# A nanobody at the helix and loop of a response regulator

A phenylalanine just after a proline marked this site, in a loop beside a largely hydrophobic stretch of helix. The target was a cyanobacterial response regulator with a CheY-like receiver domain and an HD-GYP domain, of which the sequence may cover only one. Every structure and binding effect described here was computed, and however reasonable, none was measured.

Target: MQQQPMIDSSVTNISTTRRILFVDDEFDVRRVVQTCLEKIAHWTVIVAESGEEGLQKARTEQPDAIVLDVMMPVIDGSQFLSALLAQPETRSIPVVLLTAKADSLDVKQYEEMGIKGLIGKPFNPLTLHREIATALNWVV

Starting nanobody: QVQLQESGGGLVQAGGSLRLSCAASGSVLGWWQLTWYRQAPGKQREWVATMLSVGIEVYASSVEGRFTLSRDNAKNTVYLQMNSLKPEDTAVYYCNLLNSRGSYWGQGTQVTVSS

Here is the predicted structure of the unmutated complex.
């Protein structure tokens, strides 16, 4: 009796590479986060400097998840999330929020809109991948 | 608390080199990141480079290949080696340390690159 397929290579390989869209208007934050997630978690990180660019890239890049700074000029986190939910091609992309205002944020409203988690600022960039993975039930 | 002191600034001709130091005093335990910023007169503060406590280094594209971070843990000091300096690098350079307790700033050191 022959067992087929003989070997599932995913069992012997490292974890699945993830594609993260990171949306934050702070230039140094984007670069540090991109580098840490890529070097430590081996994820692919797509960056956006604004909500508008983030929405465009959510459609065009189809990331596995979005990590979103709540406090951005022009488009805030709730407006961003509403726009994602309005489009079939992006409404299933899981979102994790990043905020300096975790204590004062209307967390219930964001939970009702389907966010997967919330990470406070300041955050440790060396372990950020673990916090994201925990929120999304990913193995790291 | 953490206190930071920058040093090593000065006047140098274009193409020259300087090494800046950011020395930390006080207890720095756990994770940290140390960032160099610079500010030219009349301009906004600009990110230059960041070192994380595990040794990961990140550089702005305008300085990558010319500037190099290093550290001496025994002295609690991070260095910014600046090579191939250009007049556009003229600024006050500040270091910032971020950890779980907060953000701490130095007073700055002047770098002037003459043509």
């Amino acid at each position: 009796m022959q067992q087929q397929p003989m070997i599932d290579s995913s069992v012997t390989n490292i974890s699945t590479t993830r594609r993260i869209l990171f949306v934050d208007d702070e230039f140094d934050v984007r670069r540090v986060v991109q580098t840490c997630l890529e070097k430590i978690a081996h994820w692919t990180v797509i960056v956006a400097e604004s909500g508008e660019e983030g929405l465009q890239k959510a459609r065009t890049e189809q990331p596995d998840a979005i990590v979103l700074d709540v406090m951005m000029p022009v488009i805030d986190g709730s407006q961003f999330l509403s726009a994602l939910l309005a489009q079939p091609e992006t409404r299933s992309i899981p979102v994790v929020l990043l905020t300096a205002k975790a204590d004062s944020l209307d967390v219930k409203q964001y939970e009702e809109m389907g966010i997967k988690g919330l990470i406070g600022k300041p955050f440790n960039p060396l372990t950020l991948h673990r916090e994201i993975a925990t929120a999304l039930n990913w193995v790291v | 608390q953490v206190q930071l002191q920058e040093s090593g600034g000065g006047l140098v001709q274009a193409g020259g080199s300087l090494r800046l130091s950011c020395a930390a005093s006080g207890s720095v335990l756990g994770w940290w990141q140390l960032t160099w910023y610079r500010q030219a007169p009349g301009k906004q503060r600009e990110w230059v480079a960041t070192m994380l406590s595990v040794g990961i280094e990140v550089y702005a594209s305008s300085v990558e290949g010319r500037f190099t971070l290093s550290r001496d843990n025994a002295k609690n000091t991070v260095y910014l080696q600046m090579n191939s300096l250009k007049p556009e690098d003229t600024a006050v350079y500040y270091c910032n340390l971020l950890n779980s307790r907060g953000s701490y700033w130095g007073q700055g050191t002047q770098v002037t690159v003459s043509s």

Numbering runs sequentially along each chain, not by an antibody scheme. Each variant was made from, and compared with, the parent sequence, meaning the best design up to that point.

In the starting model, the binder's Trp31 in CDR1 lay against the target's Phe123, Asn124 and Pro125, while CDR2 bridged loop and helix. In the framework, Tyr37 hydrogen-bonded to the target's Asp28, and Trp47 covered the target's Phe27, Asp28 and Arg31.

## CDR1 and CDR2 across the site

L52E+I56T+L98K was predicted to destabilize the complex severely. In the parent sequence, Leu52 had rested on the target's Leu126, Ile56 had met its Ile40, and Leu98 had grazed its Pro122. The variant could not be placed reliably. Charged or polar groups probably suited these nonpolar partners poorly, though no single change could be blamed.

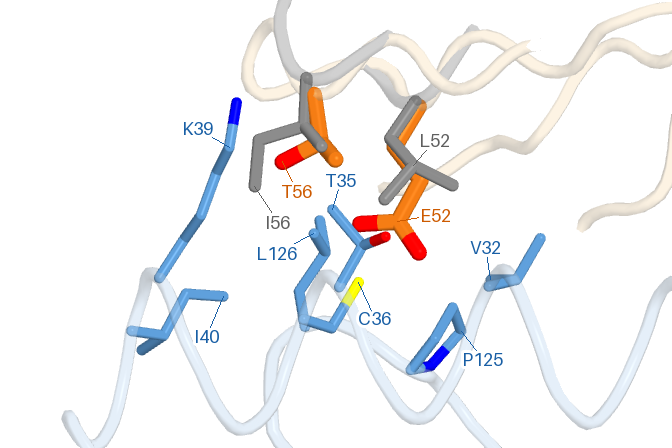
L52E and I56T overlaid on the earlier pose near the target's Ile40 and Leu126, with old side chains gray, new ones orange and target residues blue. Dashes in these pictures mark polar contacts in a single prediction; a bond that most other predictions lack is treated as absent in the text.

Q33F also brought a large predicted loss of stability. The binder's Gln33 had only brushed the target's Val32 and Pro125, and no dependable pose emerged with phenylalanine. A rigid ring may have been too bulky there, even among hydrophobic neighbors.

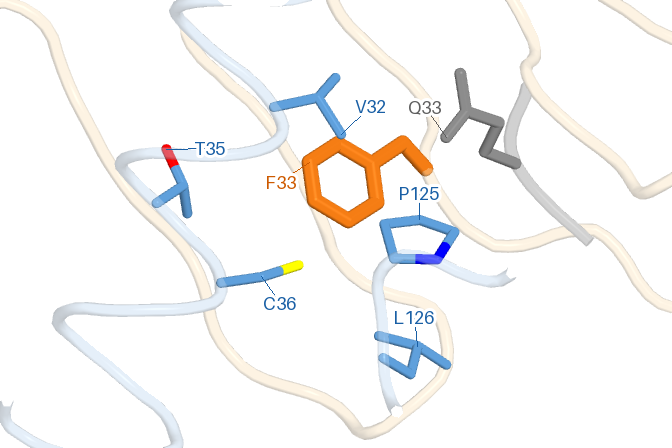
Q33F with the target's Val32, Cys36 and Pro125.

With W31T, the complex was predicted to be far less stable. The binder's tryptophan had spread across the target's Phe123, Asn124 and Pro125. Threonine left the pose uncertain, presumably because it offered too little surface to replace an indole ring.

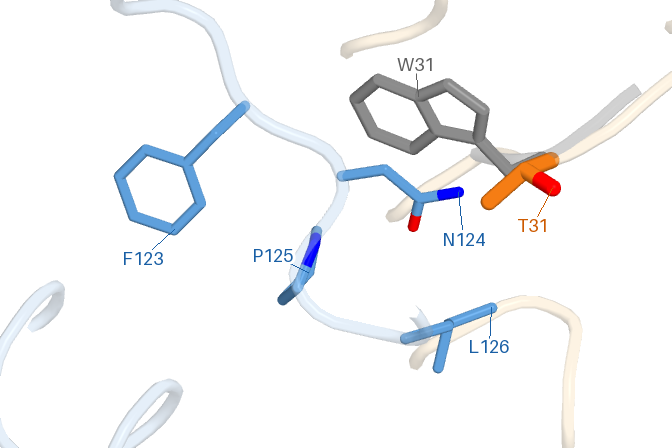
W31T on the earlier pose, beside the target's Phe123, Asn124 and Pro125.

W31V+L52K+Y59W was predicted to destabilize the complex greatly, and yielded no trustworthy arrangement. It removed the same indole, put a charge where leucine had met the target's Leu126, and enlarged a residue that had scarcely reached the target's Arg31. Any of these could have contributed.

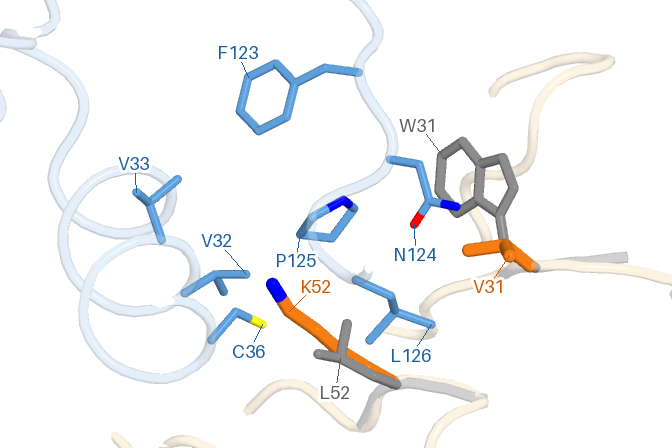
L52K and W31V on the earlier pose, with the target's Cys36, Phe123 and Leu126.

A steep fall in predicted stability followed W31N+I56H+V58H. Besides losing Trp31, the binder exchanged Ile56 and Val58 for polar rings, where they had lain against the target's Ile40 and its Arg31 and Thr35, respectively. No clear pose remained, plausibly because both loop and helix lost nonpolar cover.

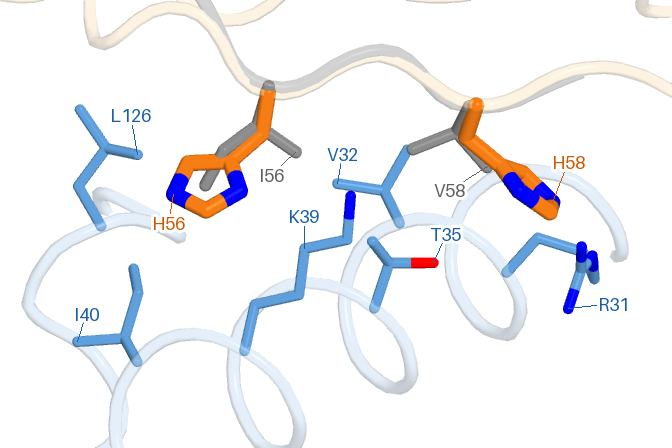
V58H and I56H on the earlier pose, near the target's Arg31, Thr35 and Ile40.

## CDR3 at the rim

L98Q left the predicted stability essentially unchanged. Glutamine settled against the target's Pro122, which leucine had only skimmed, and the binder's Ile56 gained contact with the target's Lys39. This position apparently tolerated a neutral polar side chain, but the added contact brought no advantage, and the starting design remained the parent sequence.

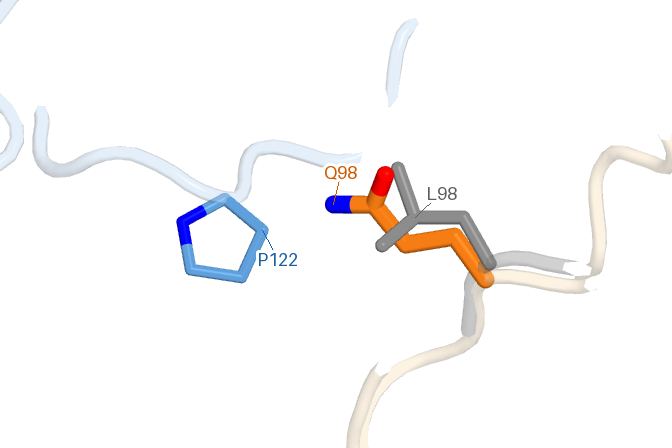
L98Q beside the target's Pro122.

## The CDR loops around the target's Leu126

L52Y was predicted to destabilize the complex sharply. Leucine's contact with the target's Leu126 gave way to an unresolved pose, suggesting that a large aromatic ring did not fit between the target's helix and loop.

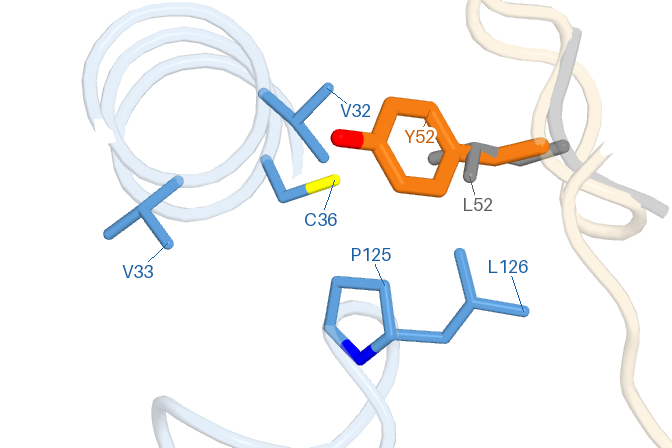
L52Y on the earlier pose, among the target's Val32, Cys36 and Leu126.

For L52R, too, the prediction was a much less stable complex, with no reliable placement. Arginine is long and costly to strip of water, and the target's Leu126 offered nothing to balance its charge, which probably added to any crowding.

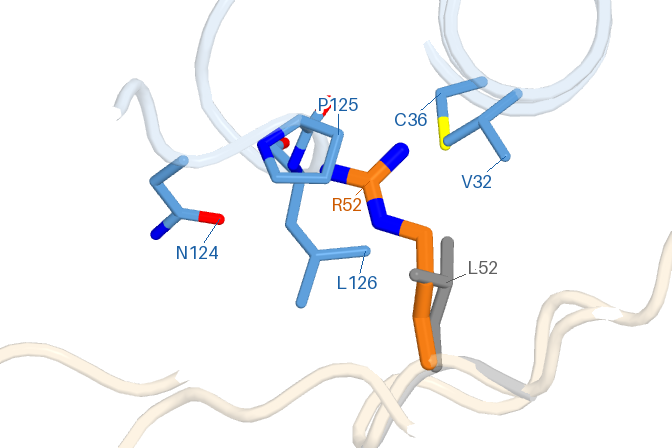
L52R on the earlier pose, near the target's Cys36, Pro125 and Leu126.

G30N+S53A+N99L was predicted to stabilize the complex greatly, and became the parent sequence. Binder positions 30 and 99 made no lasting target contact before or after, and Ala53 grazed the target's Leu126 just as serine had.

The differences lay elsewhere. The binder's Trp31 left the target's Phe123, Asn124 and Pro125, while its neighbor Trp32 took up contact with Phe123 and Asn124. The binder's Leu52 also reached the target's Cys36. Replacing a flexible glycine may have reshaped CDR1, but the three changes were never separated, so none could claim the gain.

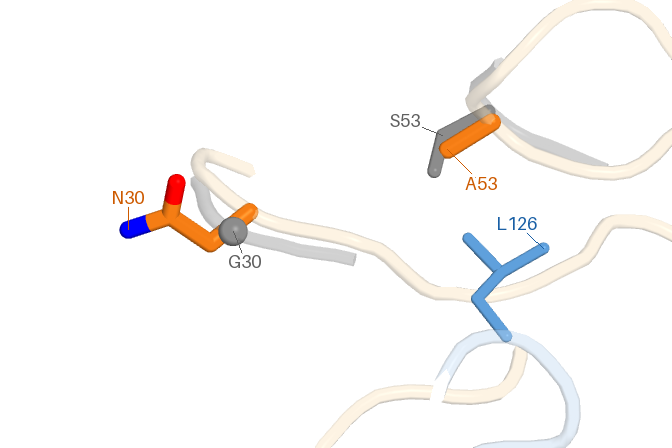
S53A and G30N, shown with the target's Leu126.

## Between the helix and the loop

L52I+V58L+L98N was predicted to destabilize the new complex heavily. The binder's Leu52 had by then been touching the target's Cys36, Pro125 and Leu126, Val58 its Arg31 and Thr35, and Leu98, lightly, its Pro122 and Phe123. Although two changes were conservative, no convincing pose was found. Shape may have mattered as much as hydrophobicity, but the old contacts did not identify the cause.

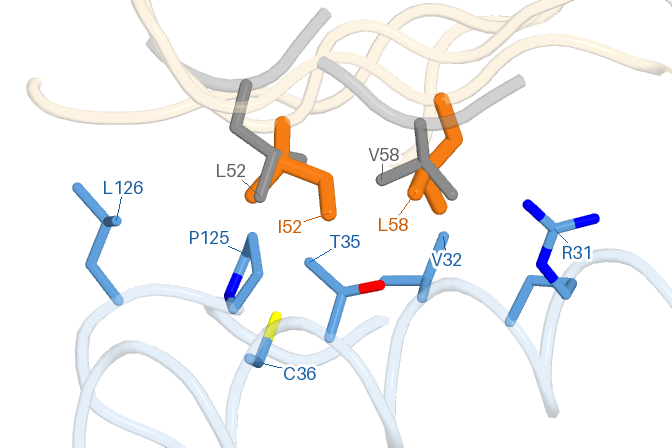
L52I and V58L with the target's Arg31, Thr35, Cys36 and Leu126.

Predicted stability dropped a long way with W32F+L52R+L98K, and the pose became indeterminate. The binder's Trp32 had spanned the target's loop from Pro122 to Pro125, and phenylalanine offered a smaller ring. However, the variant also added two positive charges, including an arginine already disfavored on its own, so the ring's share was unknown.

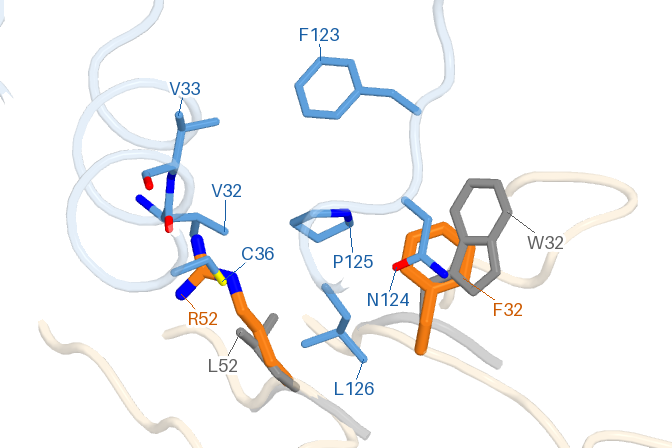
L52R and W32F on the earlier pose, near the target's Cys36, Phe123 and Leu126.

T50Y+L52I+V54M was likewise predicted to destabilize the complex severely. The binder's Thr50 had sat against the target's Val32, and Leu52 and Val54 had shared its Leu126. With no firm pose to inspect, crowding by the larger tyrosine and methionine was only a possible explanation.

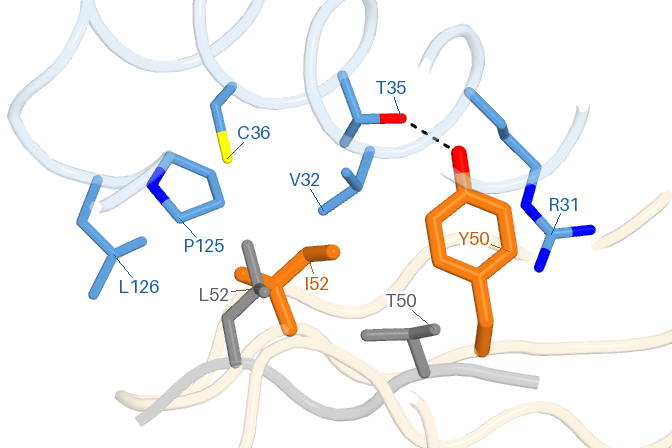
L52I and T50Y with the target's Val32, Cys36 and Leu126.

The combination T50Y+L52G+V54E gave a far less stable predicted complex, again without a settled pose. It added bulk facing the target's Val32, removed one side chain from beside the target's Leu126 and gave another a charge. If tyrosine was crowding the interface, freeing room nearby did not compensate in this combination.

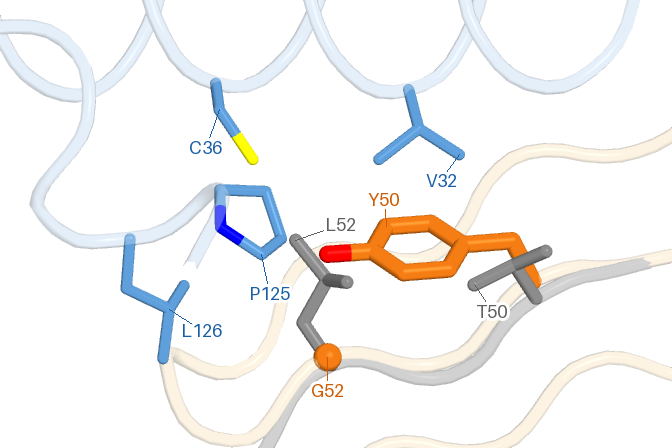
T50Y and L52G on the earlier pose, among the target's Val32, Cys36 and Leu126.

L52T was predicted to stabilize the complex, and was carried into the parent sequence. Threonine kept leucine's contact with the target's Leu126 but gave up those with Cys36 and Pro125, while the binder's Ile56 came to rest on Cys36. A shorter, uncharged side chain may have let CDR2 sit more comfortably, consistent with the predicted penalties for tyrosine and arginine.

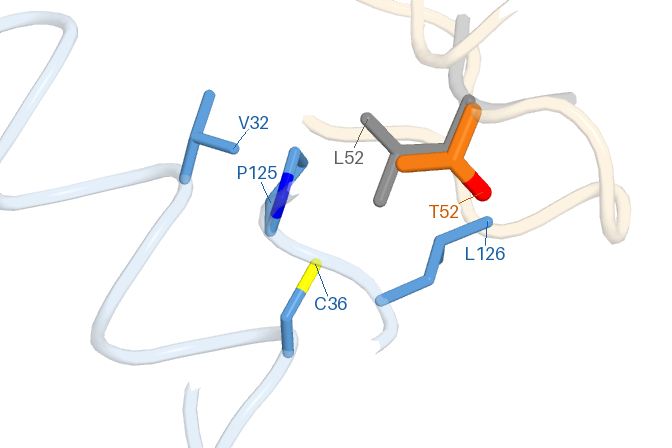
L52T with the target's Cys36, Pro125 and Leu126.

T50I was predicted to destabilize the complex greatly. The binder's threonine had contacted the target's Val32, seemingly a good partner for isoleucine, yet no credible pose resulted. The extra bulk or the lost hydroxyl may have been responsible; the contacts did not distinguish them.

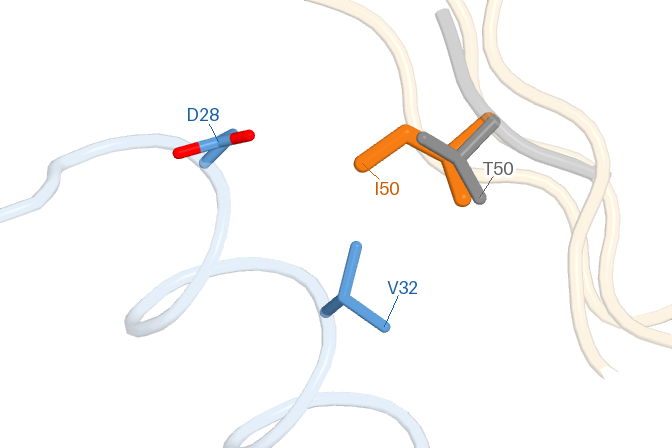
T50I near the target's Asp28 and Val32.

## The interface as a whole

The best design carried G30N+L52T+S53A+N99L. Its interface was modelled with confidence, and the complex was predicted to be far more stable than the starting one.

Final nanobody: QVQLQESGGGLVQAGGSLRLSCAASGSVLNWWQLTWYRQAPGKQREWVATMTAVGIEVYASSVEGRFTLSRDNAKNTVYLQMNSLKPEDTAVYYCNLLLSRGSYWGQGTQVTVSS

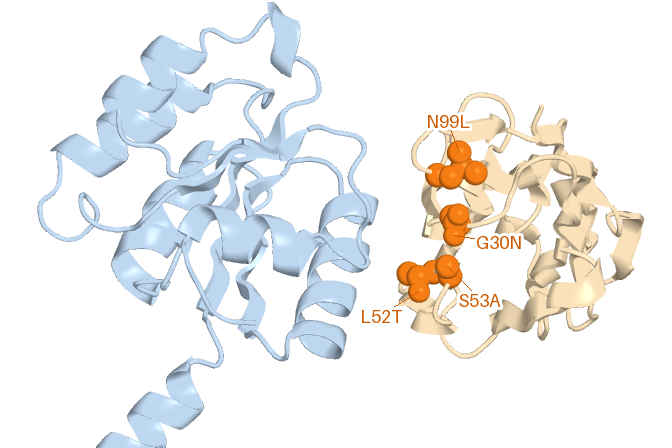
The final complex, with the target pale blue, the binder pale orange and side chains differing from the start as orange spheres.

The predictions favored a binder tryptophan against the target's loop, supplied first by Trp31 and finally by Trp32 on Pro122, Phe123 and Asn124. In CDR2 they favored compact, uncharged side chains: Thr50 on the target's Val32, and Thr52 and Val54 on its Leu126.

Along the helix, the favored design kept aliphatic Ile56 against the target's Cys36, Lys39 and Ile40, and Val58 against its Arg31, Val32 and Thr35. The framework's Tyr37 hydrogen bond to the target's Asp28 and Trp47's cover of its Phe27, Asp28 and Arg31 persisted, though neither position was varied.

The predictions argued against shrinking the loop-facing tryptophan, placing phenylalanine at binder position 33 or isoleucine at 50, and putting a large or charged residue at 52. Overall, they favored a close fit of modest side chains beside a broad aromatic ring over simply adding hydrophobic bulk.